The target is the UPF0200 protein TON_1344 from Thermococcus onnurineus, and the starting design is a 118-residue nanobody (VHH) that sits against a mostly helical patch of it.

Target sequence: MIIIVTGMPGSGKSKIVKEFEKRGVPSVSMGDVVREETAKRGLELTKENVAKVSIRLRQELGQNAVAKLAVEKVRELLRKNKVVVIDGVRSLDEVGTFRSAFPGEEIIIVAVHTPPHMRFERLKARGRHDDPQSWEDFEERDWKELKFGIGNVIAMADYMIVNDCPKEEYERRVQELVEKILAEH

Starting design: QVQLQESGGGLVQAGGSLRLSCTTSGFTLSDALLSWFRQAPGEEREFVGRIIGFSGPIRYADSVKGRFTISRDNAKNTFYLQMNSLKTEDTAVYYCAAELQLSPNEYWGQGTQVTVSS

Predicted complex (target, then binder):
């Protein structure tokens, strides 16, 4: 079984990935695939170089480029594990790539929704170099995520969790969701 | 086929006004991230302003805030830059650009010259 975890930046999808990891379910990060490819091309792991490589891969291999590279990592994990998480899927083309590569595997999409203003405040408070400093930067980042097709993946989710509550309540909701998914599949 | 073409450039006196048009084809204007850039001779290309998607915000560079206004007419597939209170430092080639949903590409016009005389 493959579990795709998706959500807009700052939605809190990392809590879902960590909850699966606590239960012995390994994960593949789509972002790590791009970073590895950047390093293979002899480039420093800067946000500029990673973004350039991300775009270049899609121009060379199509919209599902990162998914094509991730298939081997997922196959390797599936040899040792019944369940694998994929973190950071951004398009239905990428979902389709995993369906085609693993025709015998059930694929479950889990989406996280958080209101945009809450996501903005969380990212601004985090304060990483690539985090938005203004509302305008945040909206541009969201539009670029939607440009990749993440809105279509979220809309097609089998499970939806809303993160609009205190951290402790969200953590409880995540635990219940993960238990439900593993029990039902 | 995606195409962008600027028009409306020319010579204008300082303090004057000019409206640039970007005529587009091959995409839905309201779904795009639409930008204006400018480049003076020997300078790097400079961001002027942008509008994001159907109801997204309009952003301007600090150097043009309060003087320049971006608008669009979806029915005409045309994107505008209204330039008021023009200064000699606004002299440049002006470019329109688009980024589209579900595409990695950036699309550019060929540019239109704006010259502001003292």
């Amino acid at each position: 079984m493959i579990i795709i975890v998706t959500g807009m930046p700052g939605s809190g999808k990392s809590k879902i990935v960590k909850e699966f990891e606590k239960r012995g379910v390994p994960s593949v990060s789509m972002g790590d695939v791009v970073r590895e490819e950047t390093a293979k091309r002899g480039l420093e792991l800067t946000k500029e170089n990673v973004a350039k490589v991300s775009i270049r891969l899609r121009q060379e291999l199509g919209q599902n480029a990162v998914a094509k590279l991730a298939v081997e990592k997922v196959r390797e994990l599936l040899r040792k594990n019944k369940v694998v998480v994929i973190d950071g899927v951004r398009s239905l083309d990428e979902v389709g790539t995993f369906r085609s590569a693993f025709p015998g595997e059930e694929i479950i999409i889990v989406a996280v929704h958080t209101p945009p203003h809450m996501r903005f405040e969380r990212l601004k408070a985090r304060g990483r170099h690539d985090d938005p400093q203004s509302w305008e930067d945040f909206e541009e980042r969201d539009w670029k995520e939607l440009k990749f097709g993440i809105g279509n993946v979220i809309a097609m989710a089998d499970y939806m969790i809303v993160n609009d509550c205190p951290k402790e309540e969200y953590e409880r909701r995540v635990q219940e969701l993960v238990e439900k998914i593993l029990a039902e599949h | 086929q995606v195409q962008l073409q600027e028009s409306g450039g020319g010579l204008v006196q300082a303090g004057g006004s000019l409206r640039l048009s970007c005529t587009t084809s091959g995409f839905t204007l309201s779904d795009a991230l639409l930008s204006w850039f400018r480049q003076a001779p020997g300078e790097e290309r400079e961001f002027v302003g942008r509008i994001i998607g159907f109801s997204g915000p309009i952003r301007y560079a600090d150097s043009v805030k309060g003087r320049f206004t971006i608008s669009r007419d979806n029915a005409k597939n045309t994107f505008y830059l209204q330039m008021n209170s023009l200064k000699t430092e606004d002299t440049a080639v002006y470019y329109c650009a688009a980024e589209l949903q579900l595409s990695p590409n950036e699309y550019w016009g060929q540019g239109t010259q704006v010259t502001v005389s003292s």

Residues are numbered sequentially along each chain, not by an antibody scheme. Target W143 lies at the centre of the site, touched by binder L33 in CDR1, I52 in CDR2, and E99 and Q101 in CDR3. CDR2 also meets an acidic stretch: binder R50 and R59 form salt bridges with target E140, R59 also pairs with target D137, and I52 and P57 rest against target E140 and E139, respectively. CDR3 holds target K147 through a salt bridge from E99 and hydrogen bonds to its backbone from Q101 and L102.

All structures and outcomes here are computed predictions, untested by experiment. Each candidate makes one or more swaps in the reference, the best binder so far, which is initially the starting design.

## Candidate 1

What does P57Y + E99M do, changing CDR2 and CDR3 together?

Result: The pair is predicted to weaken binding. Binder P57 originally touches target E139, while E99 lies against target W143 and pairs with K147. Methionine cannot keep that salt bridge, a plausible cost, but the candidate has no reliable pose and neither swap is tested alone.

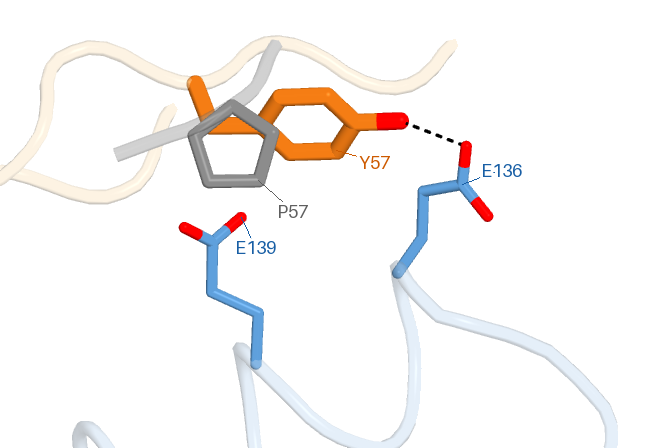
P57Y beside target E136 and E139, with the old side chain gray, the new one orange and target residues blue. Here and below, any dashes link polar atoms that lie close in one sampled model; a bond that most other predictions lack is treated as absent in the text.

## Candidate 2

How does S103D, an added negative charge in CDR3, fare?

Result: It is predicted to be tolerated, and the reference stays. Serine only grazes target K147, whereas aspartate makes a backbone-to-backbone hydrogen bond with it. Binder Q101 moves its hydrogen bond from target K147 to W143, and E99 and P104 gain contact with target K147 and Q63, respectively, all without net benefit.

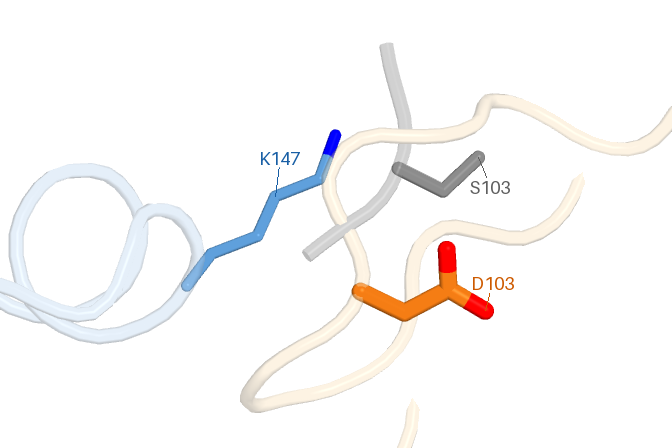
S103D beside target K147.

## Candidate 3

What follows when A32G removes a methyl group from CDR1?

Result: The candidate ranks about the same and is not kept. Alanine has only marginal contact with target W143, so there may be little to lose. The glycine variant cannot be placed with confidence, which leaves this reading uncertain.

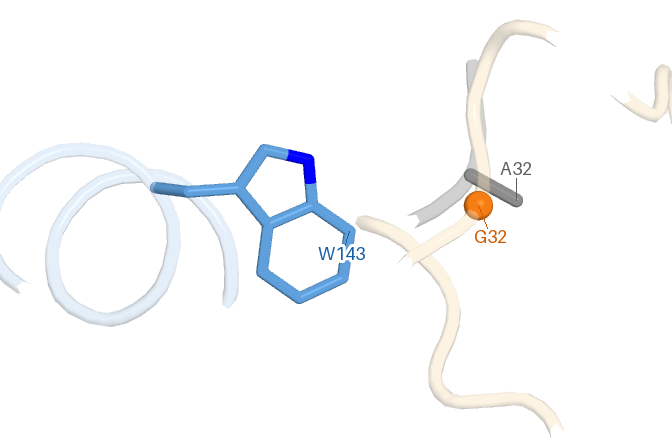
A32G near target W143.

## Candidate 4

Does Q101R in CDR3 help or hurt?

Result: It is expected to hurt. Glutamine lies against target W143 and hydrogen-bonds to the backbone of K147. A longer, positive side chain may be unwelcome beside that lysine, although there is no dependable pose to confirm it.

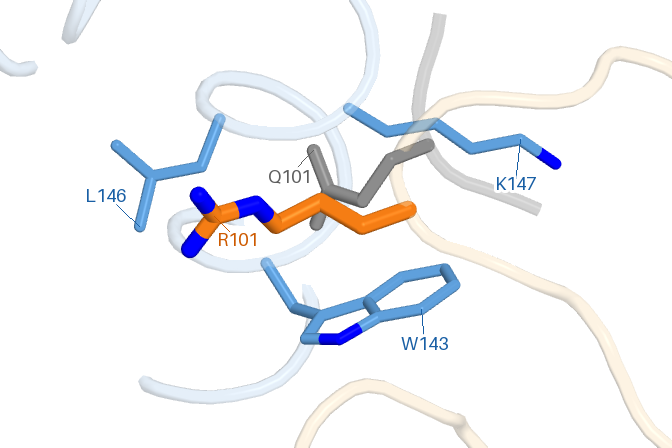
Q101R with target W143, L146 and K147.

## Candidate 5

What is the effect of P57T + I58A in CDR2?

Result: The pair is predicted to strengthen binding greatly and becomes the reference. Where proline simply rests on target E139, threonine hydrogen-bonds to it and packs against E136. Position 58 goes from no stable contact to brushing target E136. Binder I52 and S55 also engage target E139, and E99 gains a salt bridge with target K144. Unlike proline, threonine can donate hydrogen bonds to a carboxylate, which plausibly suits this acidic stretch, but the two swaps share the credit.

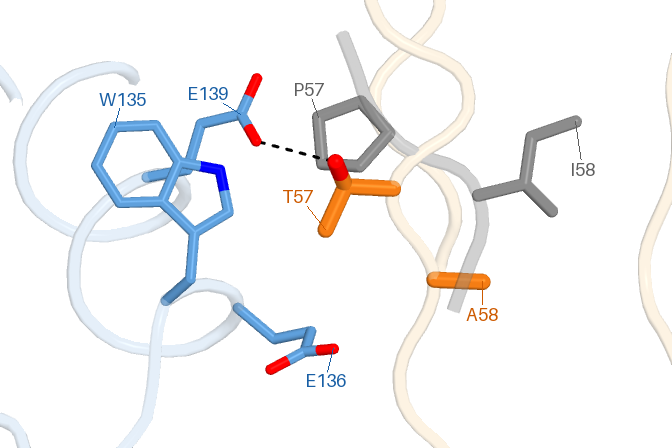
P57T + I58A with target W135, E136 and E139.

## Candidate 6

Does moving a side-chain branch with L100I matter in CDR3?

Result: The rank is essentially unchanged, as is the reference. Both isomers only skim target W143 and K147. Binder Q101 gains a hydrogen bond to the backbone of target W143 while L102 loses its bond to target K147, changes that may offset each other.

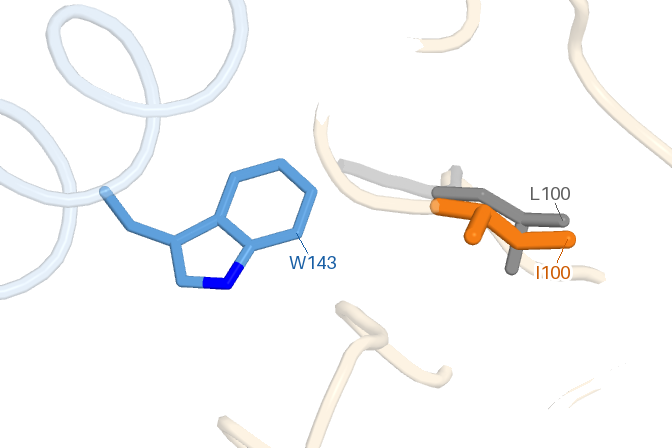
L100I near target W143.

## Candidate 7

How does CDR3 respond to Q101T + S103W?

Result: This combination is predicted to be severely damaging. In the reference, Q101 covers target W143 and L146 and bonds to the K147 backbone, while S103 hardly reaches that lysine. Threonine may be too short or tryptophan too bulky, but the new pose is too uncertain to tell.

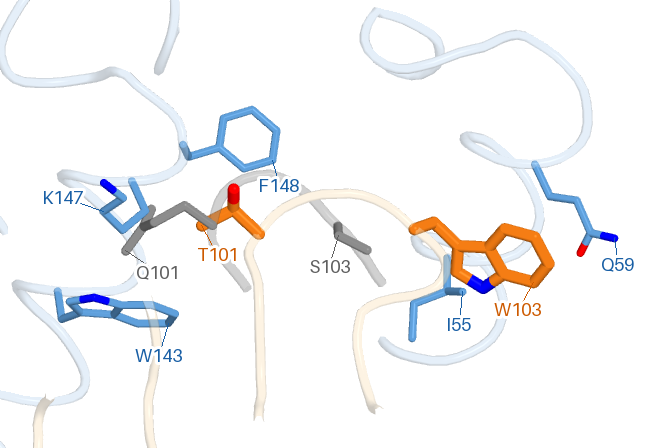
Q101T + S103W with target I55, Q59, W143, K147 and F148, the old binder overlaid on the new pose.

## Candidate 8

What happens when L102Q puts a polar side chain into CDR3?

Result: The swap is predicted to be tolerated but is not carried forward. Leucine's backbone hydrogen bond with target K147 disappears, and glutamine finds no lasting contact. Binder E99 loses its salt bridge with target K144 and Q101 its bond to target K147, while R50 gains packing against target E140. The contacts do not explain why these losses cost so little.

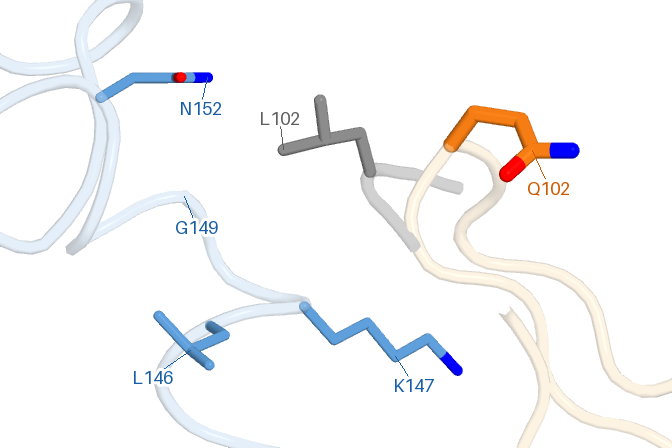
L102Q with target L146, K147, G149 and N152.

## Candidate 9

Where does the CDR3 combination L100I + Q101L + S103D rank?

Result: It ranks better, and all three swaps enter the reference. Binder L101 keeps glutamine's contacts with target W143 and L146 but gives up the hydrogen bond to K147. Positions 100 and 103 remain peripheral, and E99 gains packing against target K147. Since L100I and S103D are each neutral in earlier settings, a reasonable inference is that leucine suits the nonpolar surface facing position 101, though a joint effect is possible.

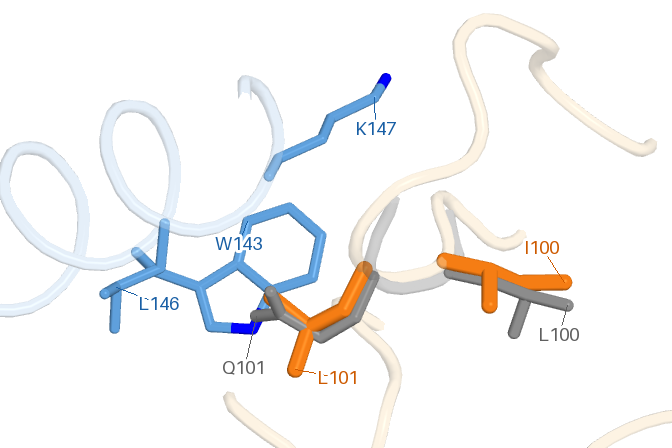
Q101L and L100I with target W143, L146 and K147.

## Candidate 10

What comes of trading an aromatic ring for a charge with F54R in CDR2?

Result: Predicted binding holds about level, and F54 stays. Phenylalanine leans on target W143, whereas arginine has no steady partner. Binder L33 picks up contacts with target E140 and K144, which may compensate.

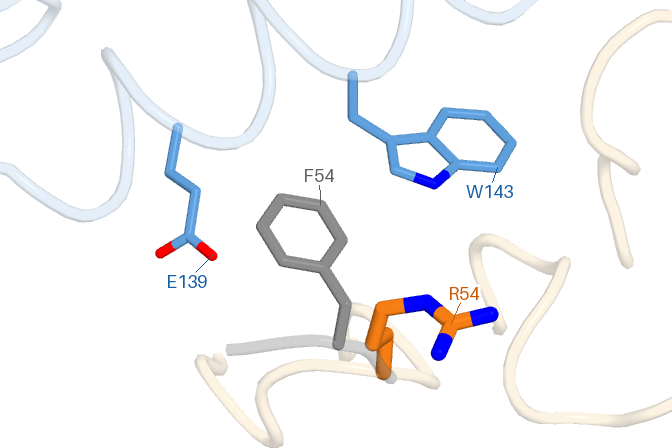
F54R near target E139 and W143.

## Candidate 11

How does I52Y + S55R + L102P, spanning CDR2 and CDR3, compare with the reference?

Result: It is predicted to diminish binding. The pose shifts, with position 52 moving from target E139 to E140 and W143, and R55 losing serine's hydrogen bond to target E139. Binder P102, which has no backbone NH, touches target Q63 and F148 instead of bonding to K147. Binder T57 also lets go of target E136 and its bond to E139, and F54 leaves target W143. These losses seem to outweigh gains such as a salt bridge from binder D31 to target K147.

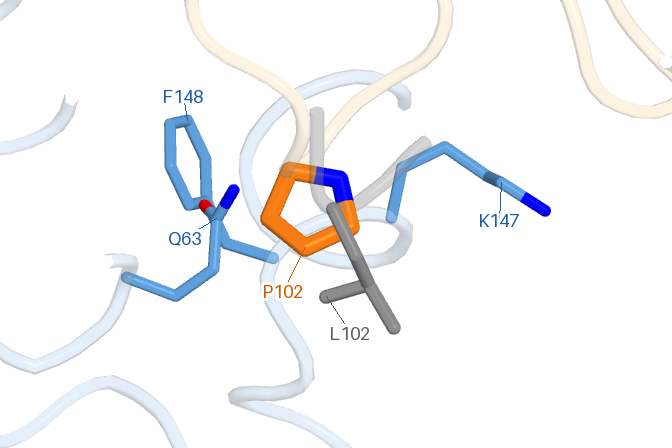
L102P with target Q63, K147 and F148, the old binder overlaid on the new pose.

## Candidate 12

What does A32G do in CDR1 of the present reference?

Result: It is predicted to be slightly advantageous and is carried forward. Alanine and glycine both just brush target W143, so the contacts offer no explanation. The same swap is neutral in the starting design, suggesting a small effect that may depend on the surrounding sequence.

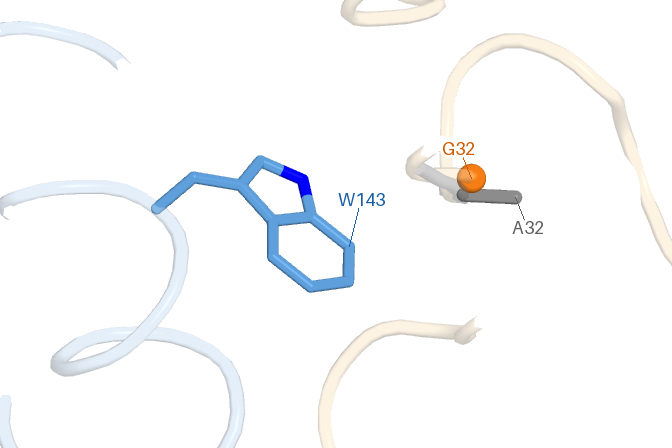
A32G beside target W143.

## Candidate 13

What if I100L + L101Q restores two original CDR3 residues?

Result: The candidate ranks worse. Binder Q101 touches target W143 and L146, as leucine does, and adds hydrogen bonds to the backbones of target W143 and K147. Position 100 stays marginal, and its neutral swap in candidate 6 points to position 101 as the cause. The new bonds may not repay the cost of removing water from a polar amide.

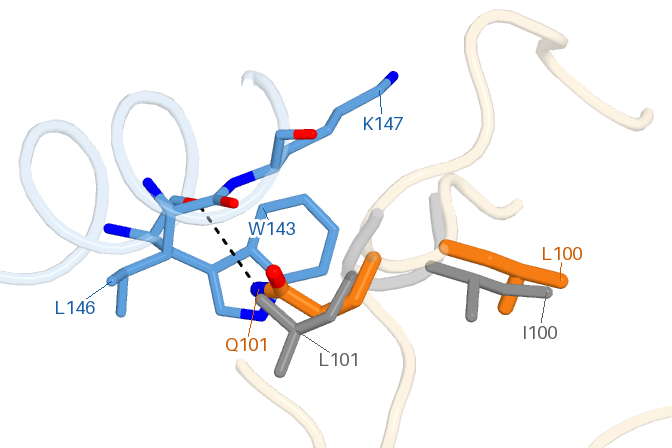
L101Q + I100L with target W143, L146 and K147.

## Candidate 14

How does A58H + E99D, with one swap in CDR2 and one in CDR3, turn out?

Result: It is expected to hurt badly. Histidine, like alanine, scarcely meets target E136. Binder D99 keeps the salt bridge with target K147 but loses the one with K144, and a backbone hydrogen bond replaces its packing against target W143. Despite new contacts further along CDR3, the shorter acid may be unable to span both lysines. A cost from A58H cannot be excluded.

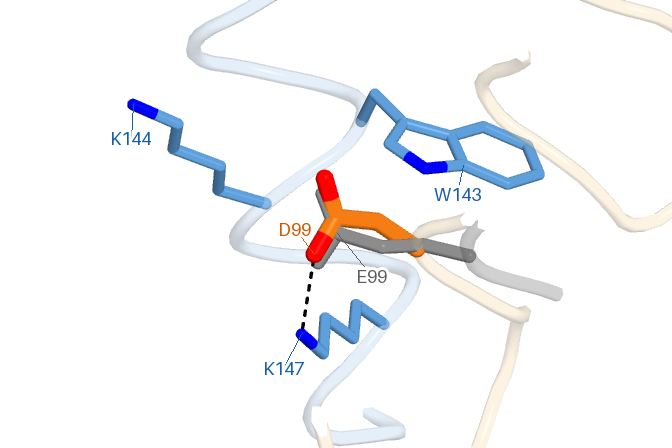
E99D with target W143, K144 and K147.

## Candidate 15

What is predicted for T57Y + D103W + N105D?

Result: These swaps are predicted to weaken binding sharply. In CDR2, Y57 lies against target W135 and E139 but lacks threonine's hydrogen bond to E139 and its contact with E136. In CDR3, positions 103 and 105 only graze target K147 before and after. The lost hydrogen bond is a plausible contributor, though no swap is isolated.

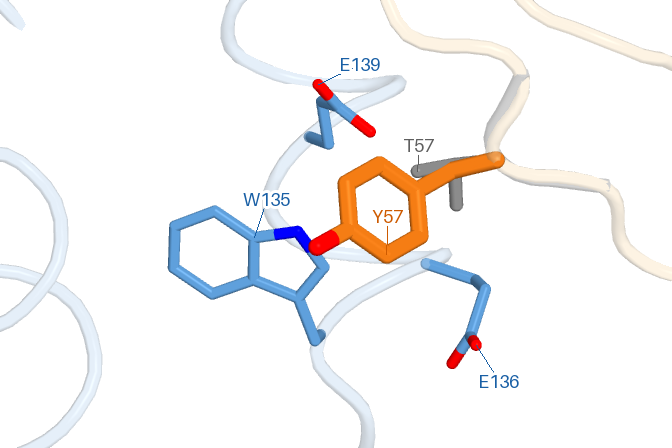
T57Y with target W135, E136 and E139.

## Candidate 16

Does removing a CDR3 side chain with L102G make a difference?

Result: The swap is predicted to be damaging. The backbone hydrogen bond to target K147 fades to a glancing contact, and binder T57 loses packing against target E139. Glycine may make the loop too flexible. The missing bond alone is an unlikely explanation, because L102Q also loses it and is tolerated.

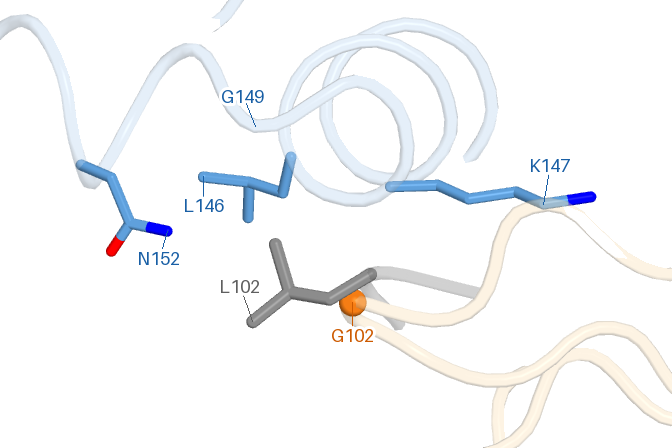
L102G with target L146, K147, G149 and N152.

## Candidate 17

What happens when G32W + T57K + L102T alters all three CDRs?

Result: The candidate ranks far worse. In the reference, G32 is barely in reach of target W143, T57 engages target E136 and E139, and L102 bonds to target K147. Lysine might seem a match for the glutamates, yet it may not reproduce threonine's close fit. With no trustworthy pose, the cause remains open.

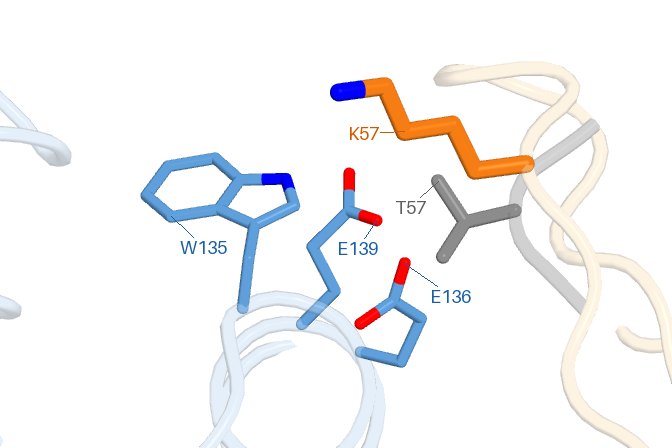
T57K with target W135, E136 and E139.

## Candidate 18

How does D31W + G32L + P104E fare at the edges of the interface?

Result: It is predicted to diminish binding greatly. The two CDR1 positions still only skim target W143, while position 104 in CDR3 goes from grazing target K147 to resting on Q63. Binder L101 gains packing with target K147, and T57 loses it with target E139. These modest changes do not explain so large a drop, though replacing a glycine and a proline could disturb loop shape.

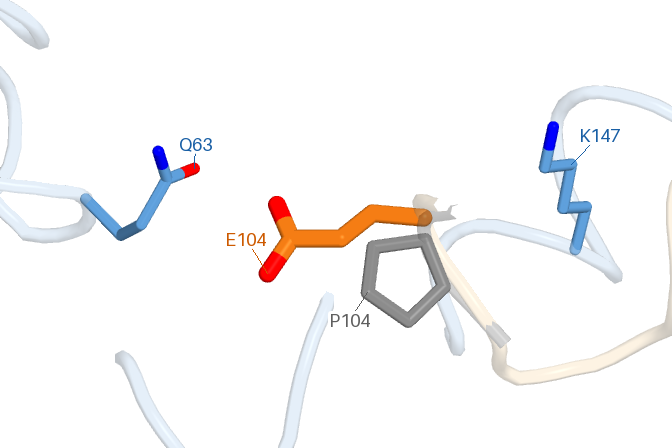
P104E with target Q63 and K147.

## Candidate 19

What does L33M + R50Y + R59Y do across CDR1 and CDR2?

Result: The trio is expected to hurt considerably. Binder M33 keeps leucine's contact with target W143 and adds E140. Both arginines' salt bridges with target E140 vanish: Y50 instead hydrogen-bonds to it and to the target E136 backbone, while Y59 has no stable contact. Neutral tyrosines are probably poor substitutes for positive charge here, although the three effects cannot be separated.

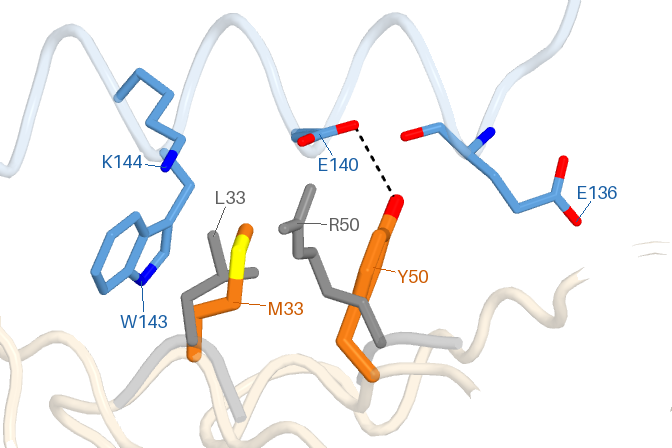
L33M and R50Y with target E136, E140, W143 and K144.

## The best design and what the target wants

Candidate 12 is the best overall and ranks far better than the start, with a confidently predicted interface. It carries A32G + P57T + I58A + L100I + Q101L + S103D.

Final design: QVQLQESGGGLVQAGGSLRLSCTTSGFTLSDGLLSWFRQAPGEEREFVGRIIGFSGTARYADSVKGRFTISRDNAKNTFYLQMNSLKTEDTAVYYCAAEILLDPNEYWGQGTQVTVSS

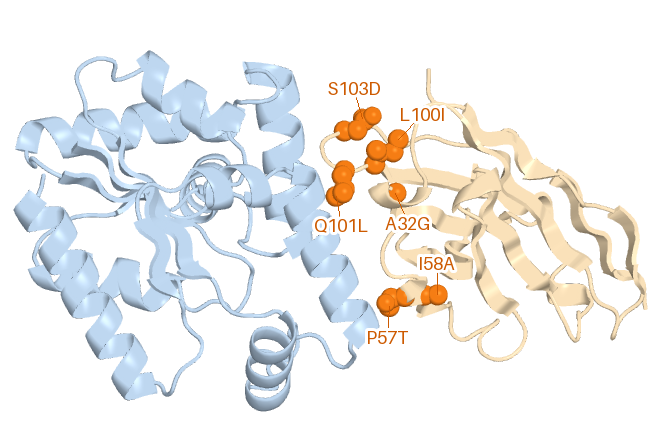
The final complex, with the target pale blue, the binder pale orange and side chains that differ from the start as orange spheres.

Along the target's acidic stretch of E136, E139 and E140, the predictions favor positive charges and small hydrogen-bond donors in particular places. Binder R50 and R59 pair with target E140, while S55 and T57 hydrogen-bond to target E139, with I52 packed alongside.

Around target W143 and L146, they favor nonpolar side chains. Binder L33, F54 and L101 provide this cover, with leucine apparently preferable to glutamine at 101, although F54 can give way to arginine. At binder position 99 they favor glutamate, which reaches both target K144 and K147. Binder L102 contributes through its backbone, and glutamine is tolerated there while glycine is not. The peripheral swaps L100I and S103D matter little alone.

The predictions also argue against arginine at binder position 101. With less certainty, because these swaps come in groups, they disfavor large residues at 57, a shorter or uncharged residue at 99, tyrosines in place of the two arginines, and bulky residues at 32 or 103. Extra contacts alone do not reliably improve the ranking, so the better guide is whether each side chain matches the charge, polarity and distance of the surface it faces.